# A minibinder for Dermatophilus congolensis competence damage-inducible protein A

Target, competence damage-inducible protein A: MSGEVLVPAADVVAALLDAGQTVATAESLTGGLVVAGLTAVPGSSAVVRGGVCAYSSEVKARVVGVSQSALVTGAVNAEVAAELAVGAVRLFGAQWGVGTTGAAGPDPSEDAQVGTVFIAVHGPQGEVGCQTVVERLSLTGERGAIRFATVEAAFRLLRQRL

Starting minibinder: QPRVRVRLERNPDNPDHWFLIVSIPLTPEDDGGPPTRERFYPLKGKDEALARKAEEDAKGAENLKEFEAVVAQAKRDLAAAEAAQ

Folding the sequences together gives this model.
Amino acid sequence: MSGEVLVPAADVVAALLDAGQTVATAESLTGGLVVAGLTAVPGSSAVVRGGVCAYSSEVKARVVGVSQSALVTGAVNAEVAAELAVGAVRLFGAQWGVGTTGAAGPDPSEDAQVGTVFIAVHGPQGEVGCQTVVERLSLTGERGAIRFATVEAAFRLLRQRL
Amino acid sequence: QPRVRVRLERNPDNPDHWFLIVSIPLTPEDDGGPPTRERFYPLKGKDEALARKAEEDAKGAENLKEFEAVVAQAKRDLAAAEAAQ
């Protein structure tokens, strides 16, 4: 990866503690691994409000509130990721939301090439005037590697906003 | 020293939504490697003026930090202009 610094879950939890802020997740391809990584950190209960695995499009809409317009071409896109992050904030009463969606493989998913993932972070403020940011990645490797790389990218993206 | 590239896209599935998109180079060189990282800043139709000003002002940005500073300034400038009306 071009100069990216890996960000462990403990750094995210520490930054949230320092800010007095909370986080929640709405996860698709990562299946709950983002929130699991955060909750593995001792003391994380002070900052982690919760998470949901919203694996089907119907559940993304019904449980997380992802709009039908975002889902019209499938669930692997930037707008779905953004709405997952916003929905996590609403569902759990958190200040920060993390959304993940993508094609972990081995087969393509919803017209997305394997390794295409979108990670979104939504927060209480953005210095650039945008409360939500989405990052698209083209990841390689097997299903597990893609899922874990997505988790690591989610920590990095969230940490950069804190 | 690859520069970020900035573009504005209308969401094809929801024309009231916009994405301001920053493509972040993989390496310092541009010798044919595909970009693997893009950031999308979702904006709504009421933010179209911000989106267009941000794209224009940020097209010369050299890195993500500079891009974000320019977009923040564009937002402040538009808020000031609206308050003066």

All structures and effects on binding described here come from calculation, not from experiment.

## The binder's sheet and helix 2

Round 1 makes R7E+F19I in the starting design, the first parent. Binder R7, on strand 1, lies near the similarly charged target R136, and binder F19, on strand 2, rests against target A78 and E79. The predicted effect is strongly negative, and the pair is dropped. The variant cannot be placed reliably on the target. Losing the aromatic ring may cost more than relieving the repulsion gains, but the two changes cannot be judged separately.

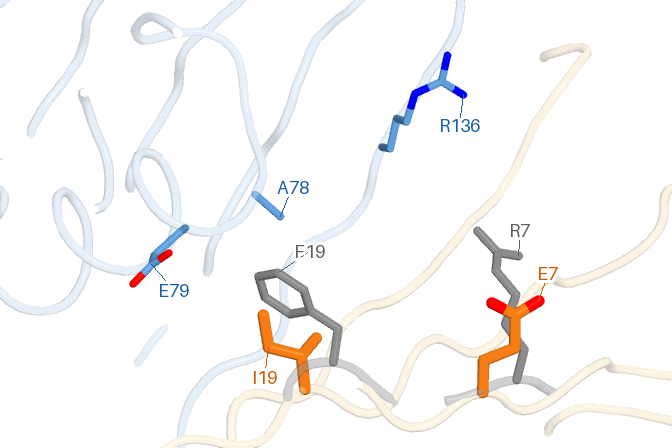
R7E+F19I near target A78, E79 and R136, with old side chains in gray, new ones in orange and target residues in blue. In every panel, a dashed line is a polar contact in that particular model; the description keeps to bonds found in a majority of the models.

Round 2 tries Y41F on strand 3, where the binder's tyrosine lies against target V128, C130 and V133. The variant is a poorer predicted binder and is set aside. Its bound position is uncertain. Only the hydroxyl is removed, so that group seems to matter, although the parent shows no hydrogen bond from it to the target.

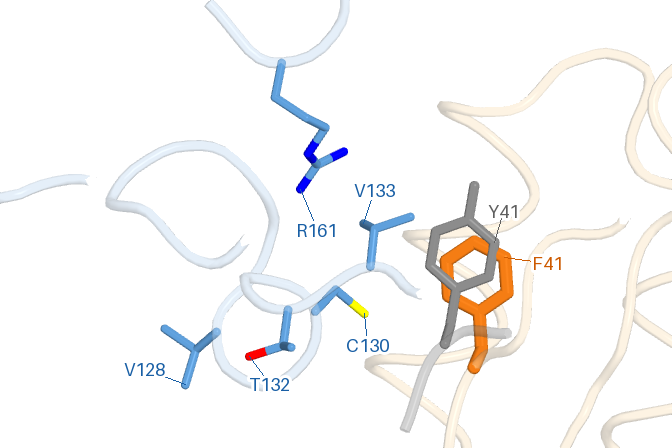
Y41F with target V128, C130, T132, V133 and R161.

Round 3 makes K75R in helix 2. The binder's lysine touches target G129 and hydrogen bonds to its backbone. The calculation favors the change, and the variant becomes the parent. The arginine only brushes target C130, and elsewhere binder R39 is no longer close to target R156. Easing that repulsion may help, while the lysine's hydrogen bond appears dispensable.

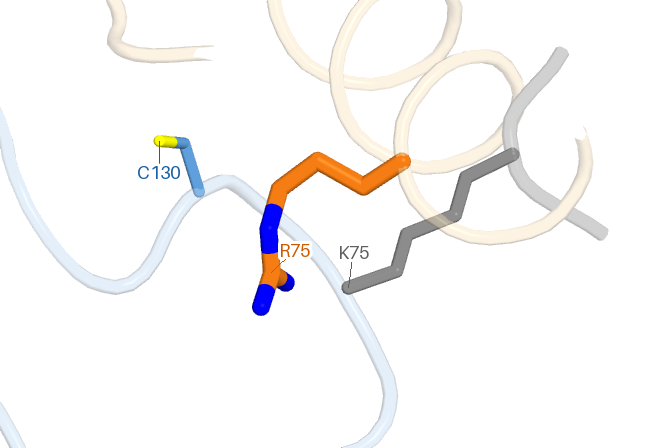
K75R beside target C130, with the old binder overlaid on the new pose.

Round 4 combines D30N+R39E. Binder D30, in a loop, grazes target S2. Binder R39, on strand 3, lies against target V133, forms a salt bridge with E135 and hydrogen bonds to Q160, with the target's positive R161 nearby. The pair is predicted to impair binding severely and is discarded. No dependable bound structure emerges. A negative charge facing target E135 is a likely cause, though D30N may contribute.

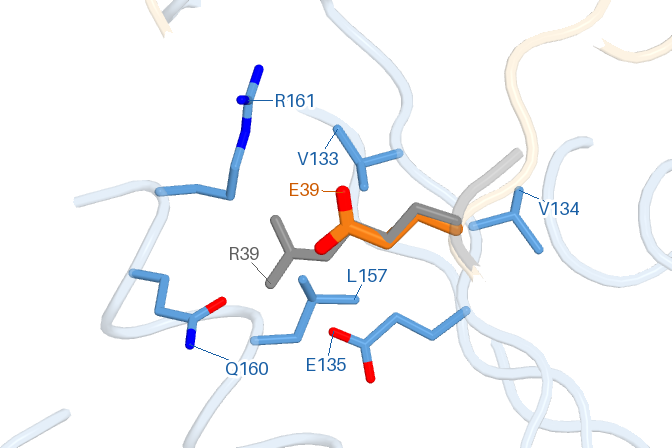
R39E among target V133, V134, E135, L157, Q160 and R161.

Round 5 makes R75Q, replacing the helix 2 arginine that skims target C130. The predicted effect is positive, and the glutamine is carried forward. It touches target G129 and C130 only lightly, while binder N14 gains a hydrogen bond to target S69. The position seems to need neither a positive charge nor close contact, but the local contacts do not explain the gain.

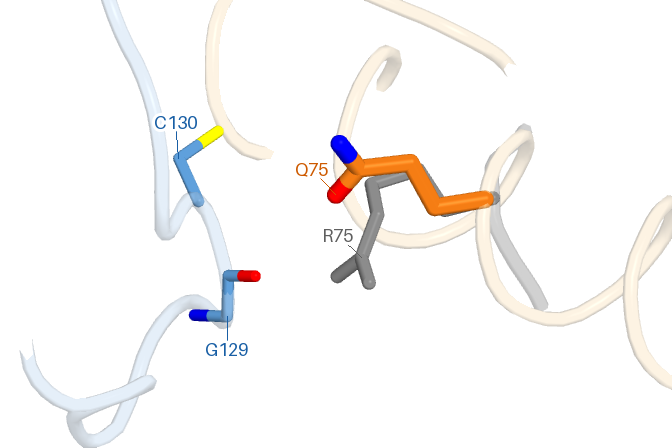
R75Q next to target G129 and C130.

Round 6 tests A72E, one turn away on the same helix, where the binder's alanine sits against target V128 and G129. The calculation strongly disfavors it, so the alanine stays. The glutamate still meets target V128 and adds a hydrogen bond to the backbone of G129. That bond probably cannot repay the cost of bringing a longer, charged group into a spot suited to a methyl.

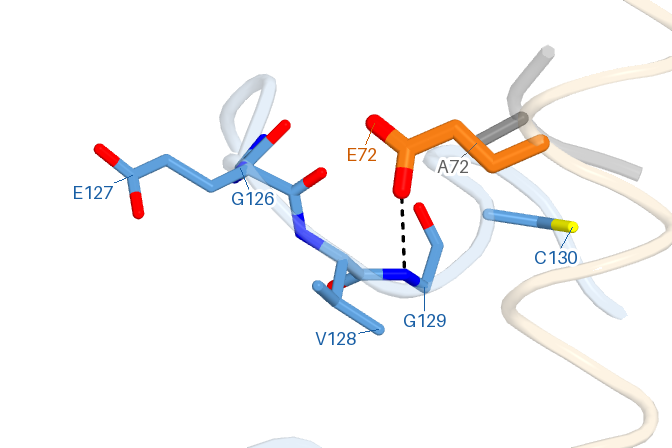
A72E along target residues G126 to C130.

## Strand 3 and the loop before it

Round 7 makes E38F on strand 3. Binder E38 holds target R136 through both a backbone-to-backbone hydrogen bond and a salt bridge. The result is a far poorer predicted binder, and the parent stands. The calculation finds no convincing placement for the variant. Phenylalanine can in principle make the same backbone bond, so the lost charge pairing or the added bulk is the likelier cause.

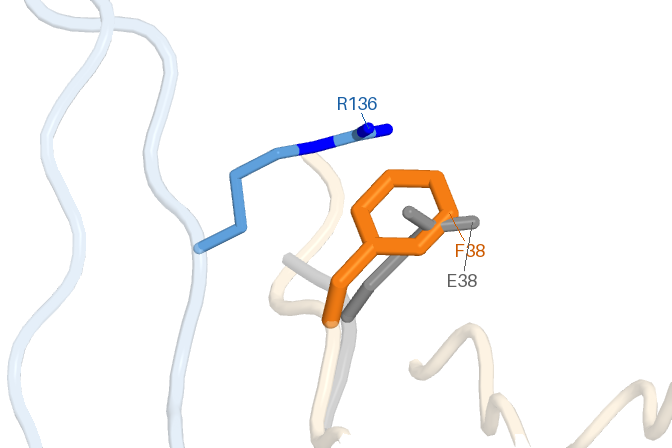
E38F beside target R136, with the variant overlaid on the parent's pose.

Round 8 introduces D31N at a binder loop position that has no lasting contact with the target. The predicted effect is about neutral, and the change is not kept. The asparagine is equally uninvolved. The hydrogen bond from binder N14 to target S69 disappears, which suggests that it contributes little.

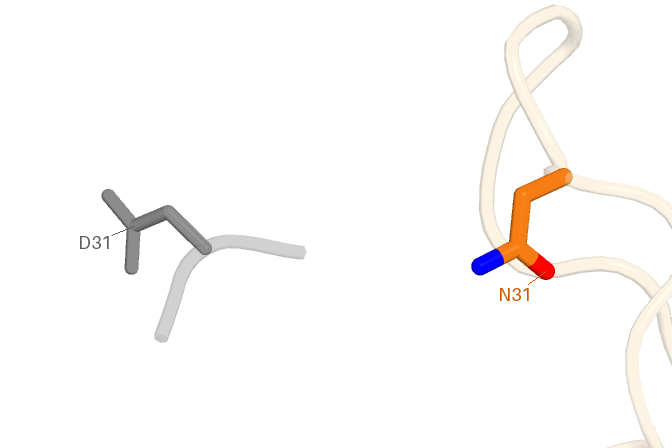
D31N with the old binder overlaid on the new pose and no target residue near enough to draw.

Round 9 tries R39P, replacing the strand 3 arginine that engages target V133, E135 and Q160. It is heavily disfavored by the calculation and is dropped. No reliable complex is modelled. Proline cannot supply the salt bridge or the side-chain hydrogen bond. It probably also distorts the strand between binder E38 and F40, whose backbones pair with target R136 and V134.

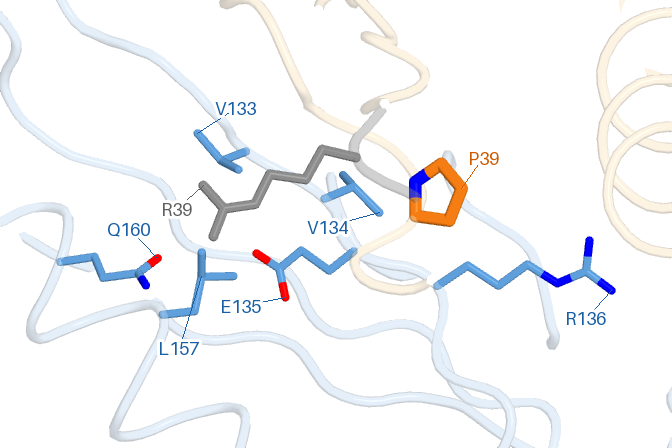
R39P with target V133 to R136, L157 and Q160.

## The flanks of the paired strands

Round 10 makes E68W in helix 2, where the binder's glutamate touches target C130 and forms a salt bridge with R161. The predicted effect is large and negative, and the glutamate is retained. Tryptophan lies against both target residues but cannot pair charges. Binder D13, N14 and H17 also lose their contacts with target V72, S69 and E79, respectively, so the bulky ring may disturb how the whole binder sits.

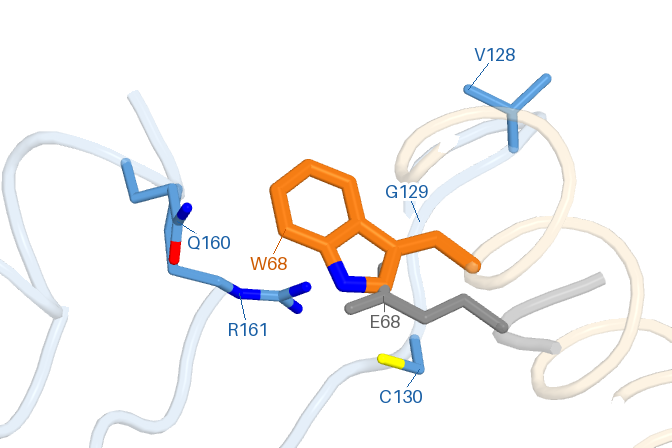
E68W among target V128, G129, C130, Q160 and R161.

Round 11 tests P42Y on strand 3, where the binder's proline rests on target T132. The change is predicted to impair binding greatly and is not adopted. The tyrosine makes only glancing contact with target E79 and T132, and the binder shifts. The same distant contacts as in round 10 are lost, and binder D13 approaches the similarly charged target E79. The large ring probably does not fit the original arrangement.

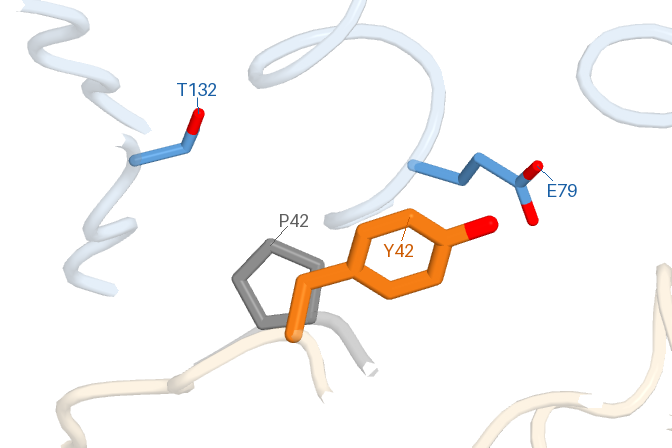
P42Y near target E79 and T132.

Round 12 makes D30E, lengthening a binder loop residue that has no persistent target contact in this parent. The variant is a much poorer predicted binder, so the aspartate remains. The glutamate finds no steady partner either. Binder N14 loses its bond to target S69, but that also happens in the neutral round 8, so the contacts leave this result unexplained.

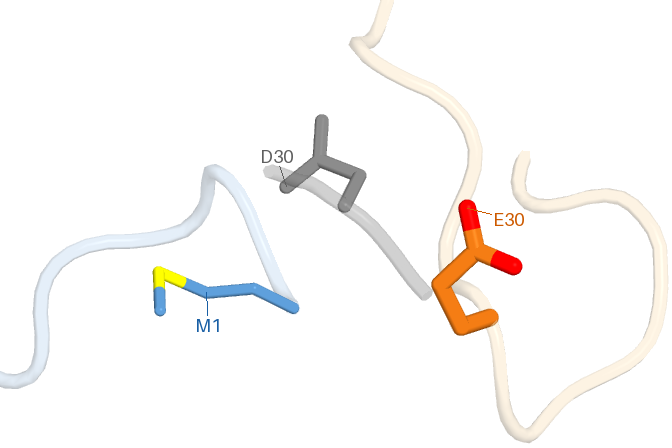
D30E near target M1, with the old binder overlaid on the new pose.

Round 13 tries A72P at the helix 2 alanine that faces target V128 and G129. The calculation disfavors it by a wide margin, and the parent is unchanged. Proline keeps the contact with target G129 but loses V128. Lacking a backbone amide hydrogen, it probably also disrupts the helix. Together with round 6, this suggests a need for a small residue that suits a helix.

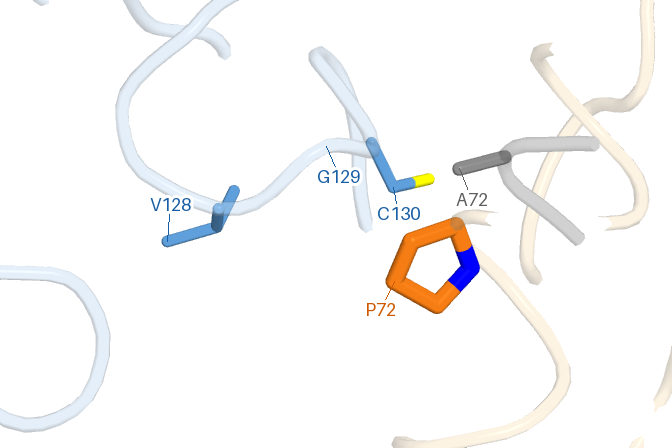
A72P with target V128, G129 and C130.

Round 14 makes N11H in a binder loop, where the asparagine hydrogen bonds to target E79. The predicted effect is negative, and the change is left behind. Histidine keeps that bond and presses against target S69 and E79, but binder H17 loses its own hydrogen bond to E79. The larger side chain may prevent the two binder residues from sharing the carboxylate.

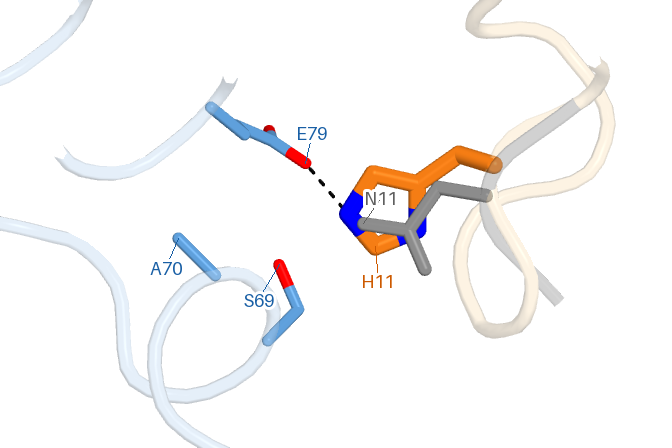
N11H beside target S69, A70 and E79.

## Loops and sheet-side contacts

Round 15 combines V6P+T36D, both in binder loops. V6 has no stable target contact, and T36 lightly touches target R136, L137 and S138. The pair is predicted to improve binding, and both changes enter the parent. Binder P6 stays out of the interface, while D36 skims target R136 and S138.

Elsewhere, binder D13 gains contact with target S69, binder I24 meets target E135, and the backbone of binder G32 hydrogen bonds to target R156. Binder N14 loses its bond to target S69, and binder R37 no longer lies snugly against target E135. The loops may settle into a better fit, but neither change can be credited alone.

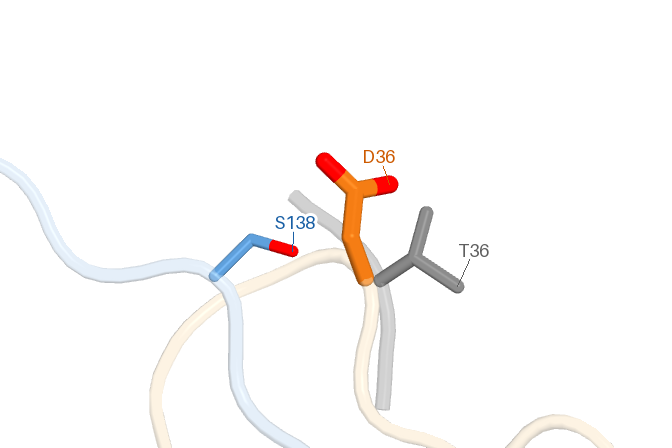
T36D next to target S138.

Round 16 makes F19N+A72E. Binder F19 covers target A78 and E79, and binder A72 meets target V128 and G129. The predicted effect is strongly negative, and neither change is kept. The asparagine has no steady target contact. The glutamate touches target C130 and E127 and bonds to the latter's backbone, bringing two negative charges together.

Helix 2 gains contacts, including a salt bridge from binder R76 to target E127, but binder I24, P34 and P42 part from target E135, L139 and T132, respectively. A72E is strongly disfavored alone in round 6 and could account for the result, leaving the share of F19N unknown.

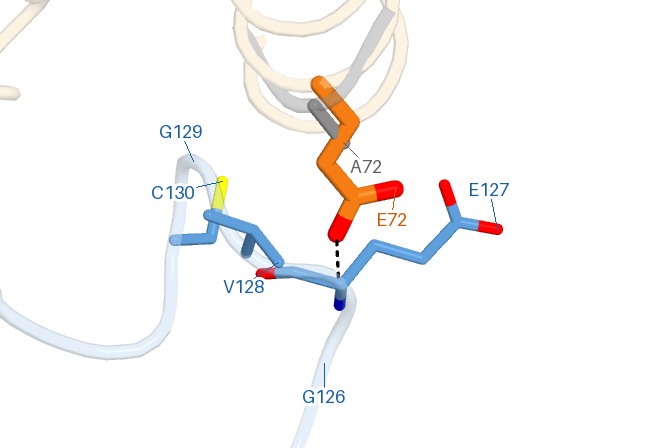
A72E with target G126, E127, V128, G129 and C130.

Round 17 tests R7M+Y41R. Binder R7 is still near the positive target R136, and binder Y41 rests on target V133. The calculation sharply disfavors the pair, which is dropped. The variant has no well-defined bound position. A charged arginine probably suits the valine's nonpolar surface poorly. However, both rounds that replace binder R7 fare badly in the predictions, so its loss may matter too.

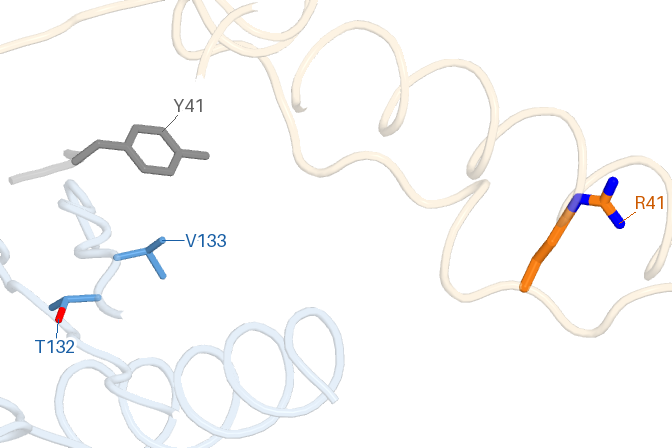
Y41R near target T132 and V133, with the variant overlaid on the parent's pose.

Round 18 makes W18F+Y41F. Binder W18, on strand 2, has no regular target contact, while binder Y41 lies on target V133. The variant is a poorer predicted binder, and the parent stands. Binder F18 stays out of contact, F41 meets target C130 and V133, and binder E68 reaches target V128. Binder G32 loses its bond to target R156, and binder P34 leaves target L137 and L139. This loosening of the loop may explain the result, which agrees with round 2, though W18F may share the cost.

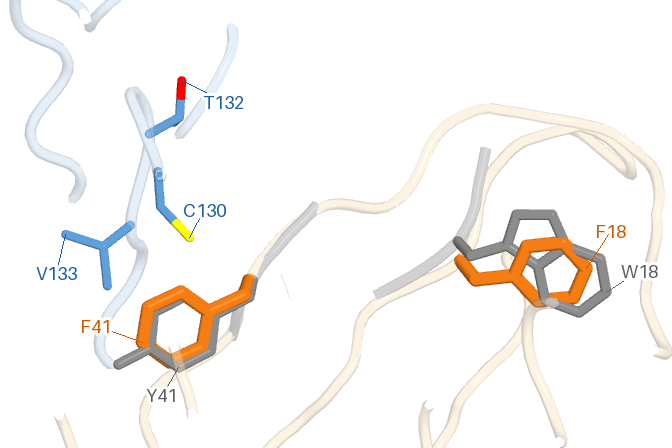
W18F+Y41F with target C130, T132 and V133.

## The whole interface

The best design is the one from round 15. It carries V6P+T36D+K75Q relative to the start and is a far better predicted binder.

Final minibinder: QPRVRPRLERNPDNPDHWFLIVSIPLTPEDDGGPPDRERFYPLKGKDEALARKAEEDAKGAENLKEFEAVVAQAQRDLAAAEAAQ

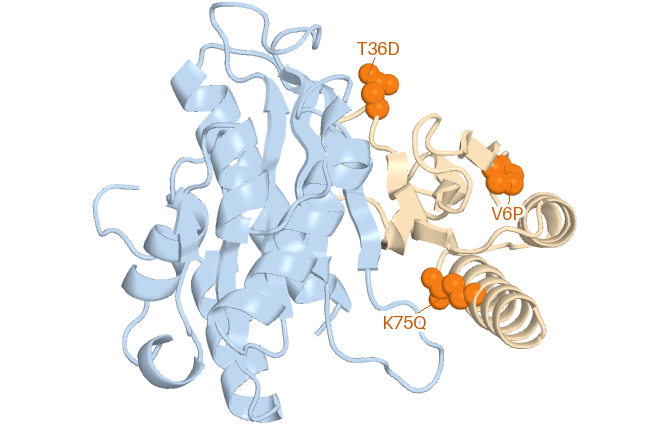
The final complex, with the target in pale blue, the binder in pale orange and side chains that differ from the start as orange spheres.

The predictions favor a binder whose strand 3 pairs, through the backbones of positions 38 and 40, with target R136 and V134. Its charges should complement the target's, with glutamate at 38 for target R136 and arginines at 37 and 39 for target E135. Nonpolar contact comes from binder F40 against target A78, F118 and V134, tyrosine at 41 against target V133, and a compact proline at 42 against target T132. Binder R37 and F40 are never varied, so their roles rest on modelled contacts alone.

On one flank, the favored design offers hydrogen bonds from binder N11 and H17 to target E79, with the ring of binder F19 over target A78 and E79, although F19 is never changed by itself. On the other, the predictions favor a helix 2 with glutamate at 68 for target R161, a small alanine at 72 against target V128 and G129, and neutral glutamine over arginine or lysine at 75. Binder P6 and D36 are favored as a pair.

The calculations argue against bulky aromatics at binder positions 38, 42 and 68, proline at 39 or 72, glutamate at 72, histidine at 11, and removing the hydroxyl at 41. They also disfavor lengthening D30 to glutamate, so a position with no steady target contact is not necessarily free to change.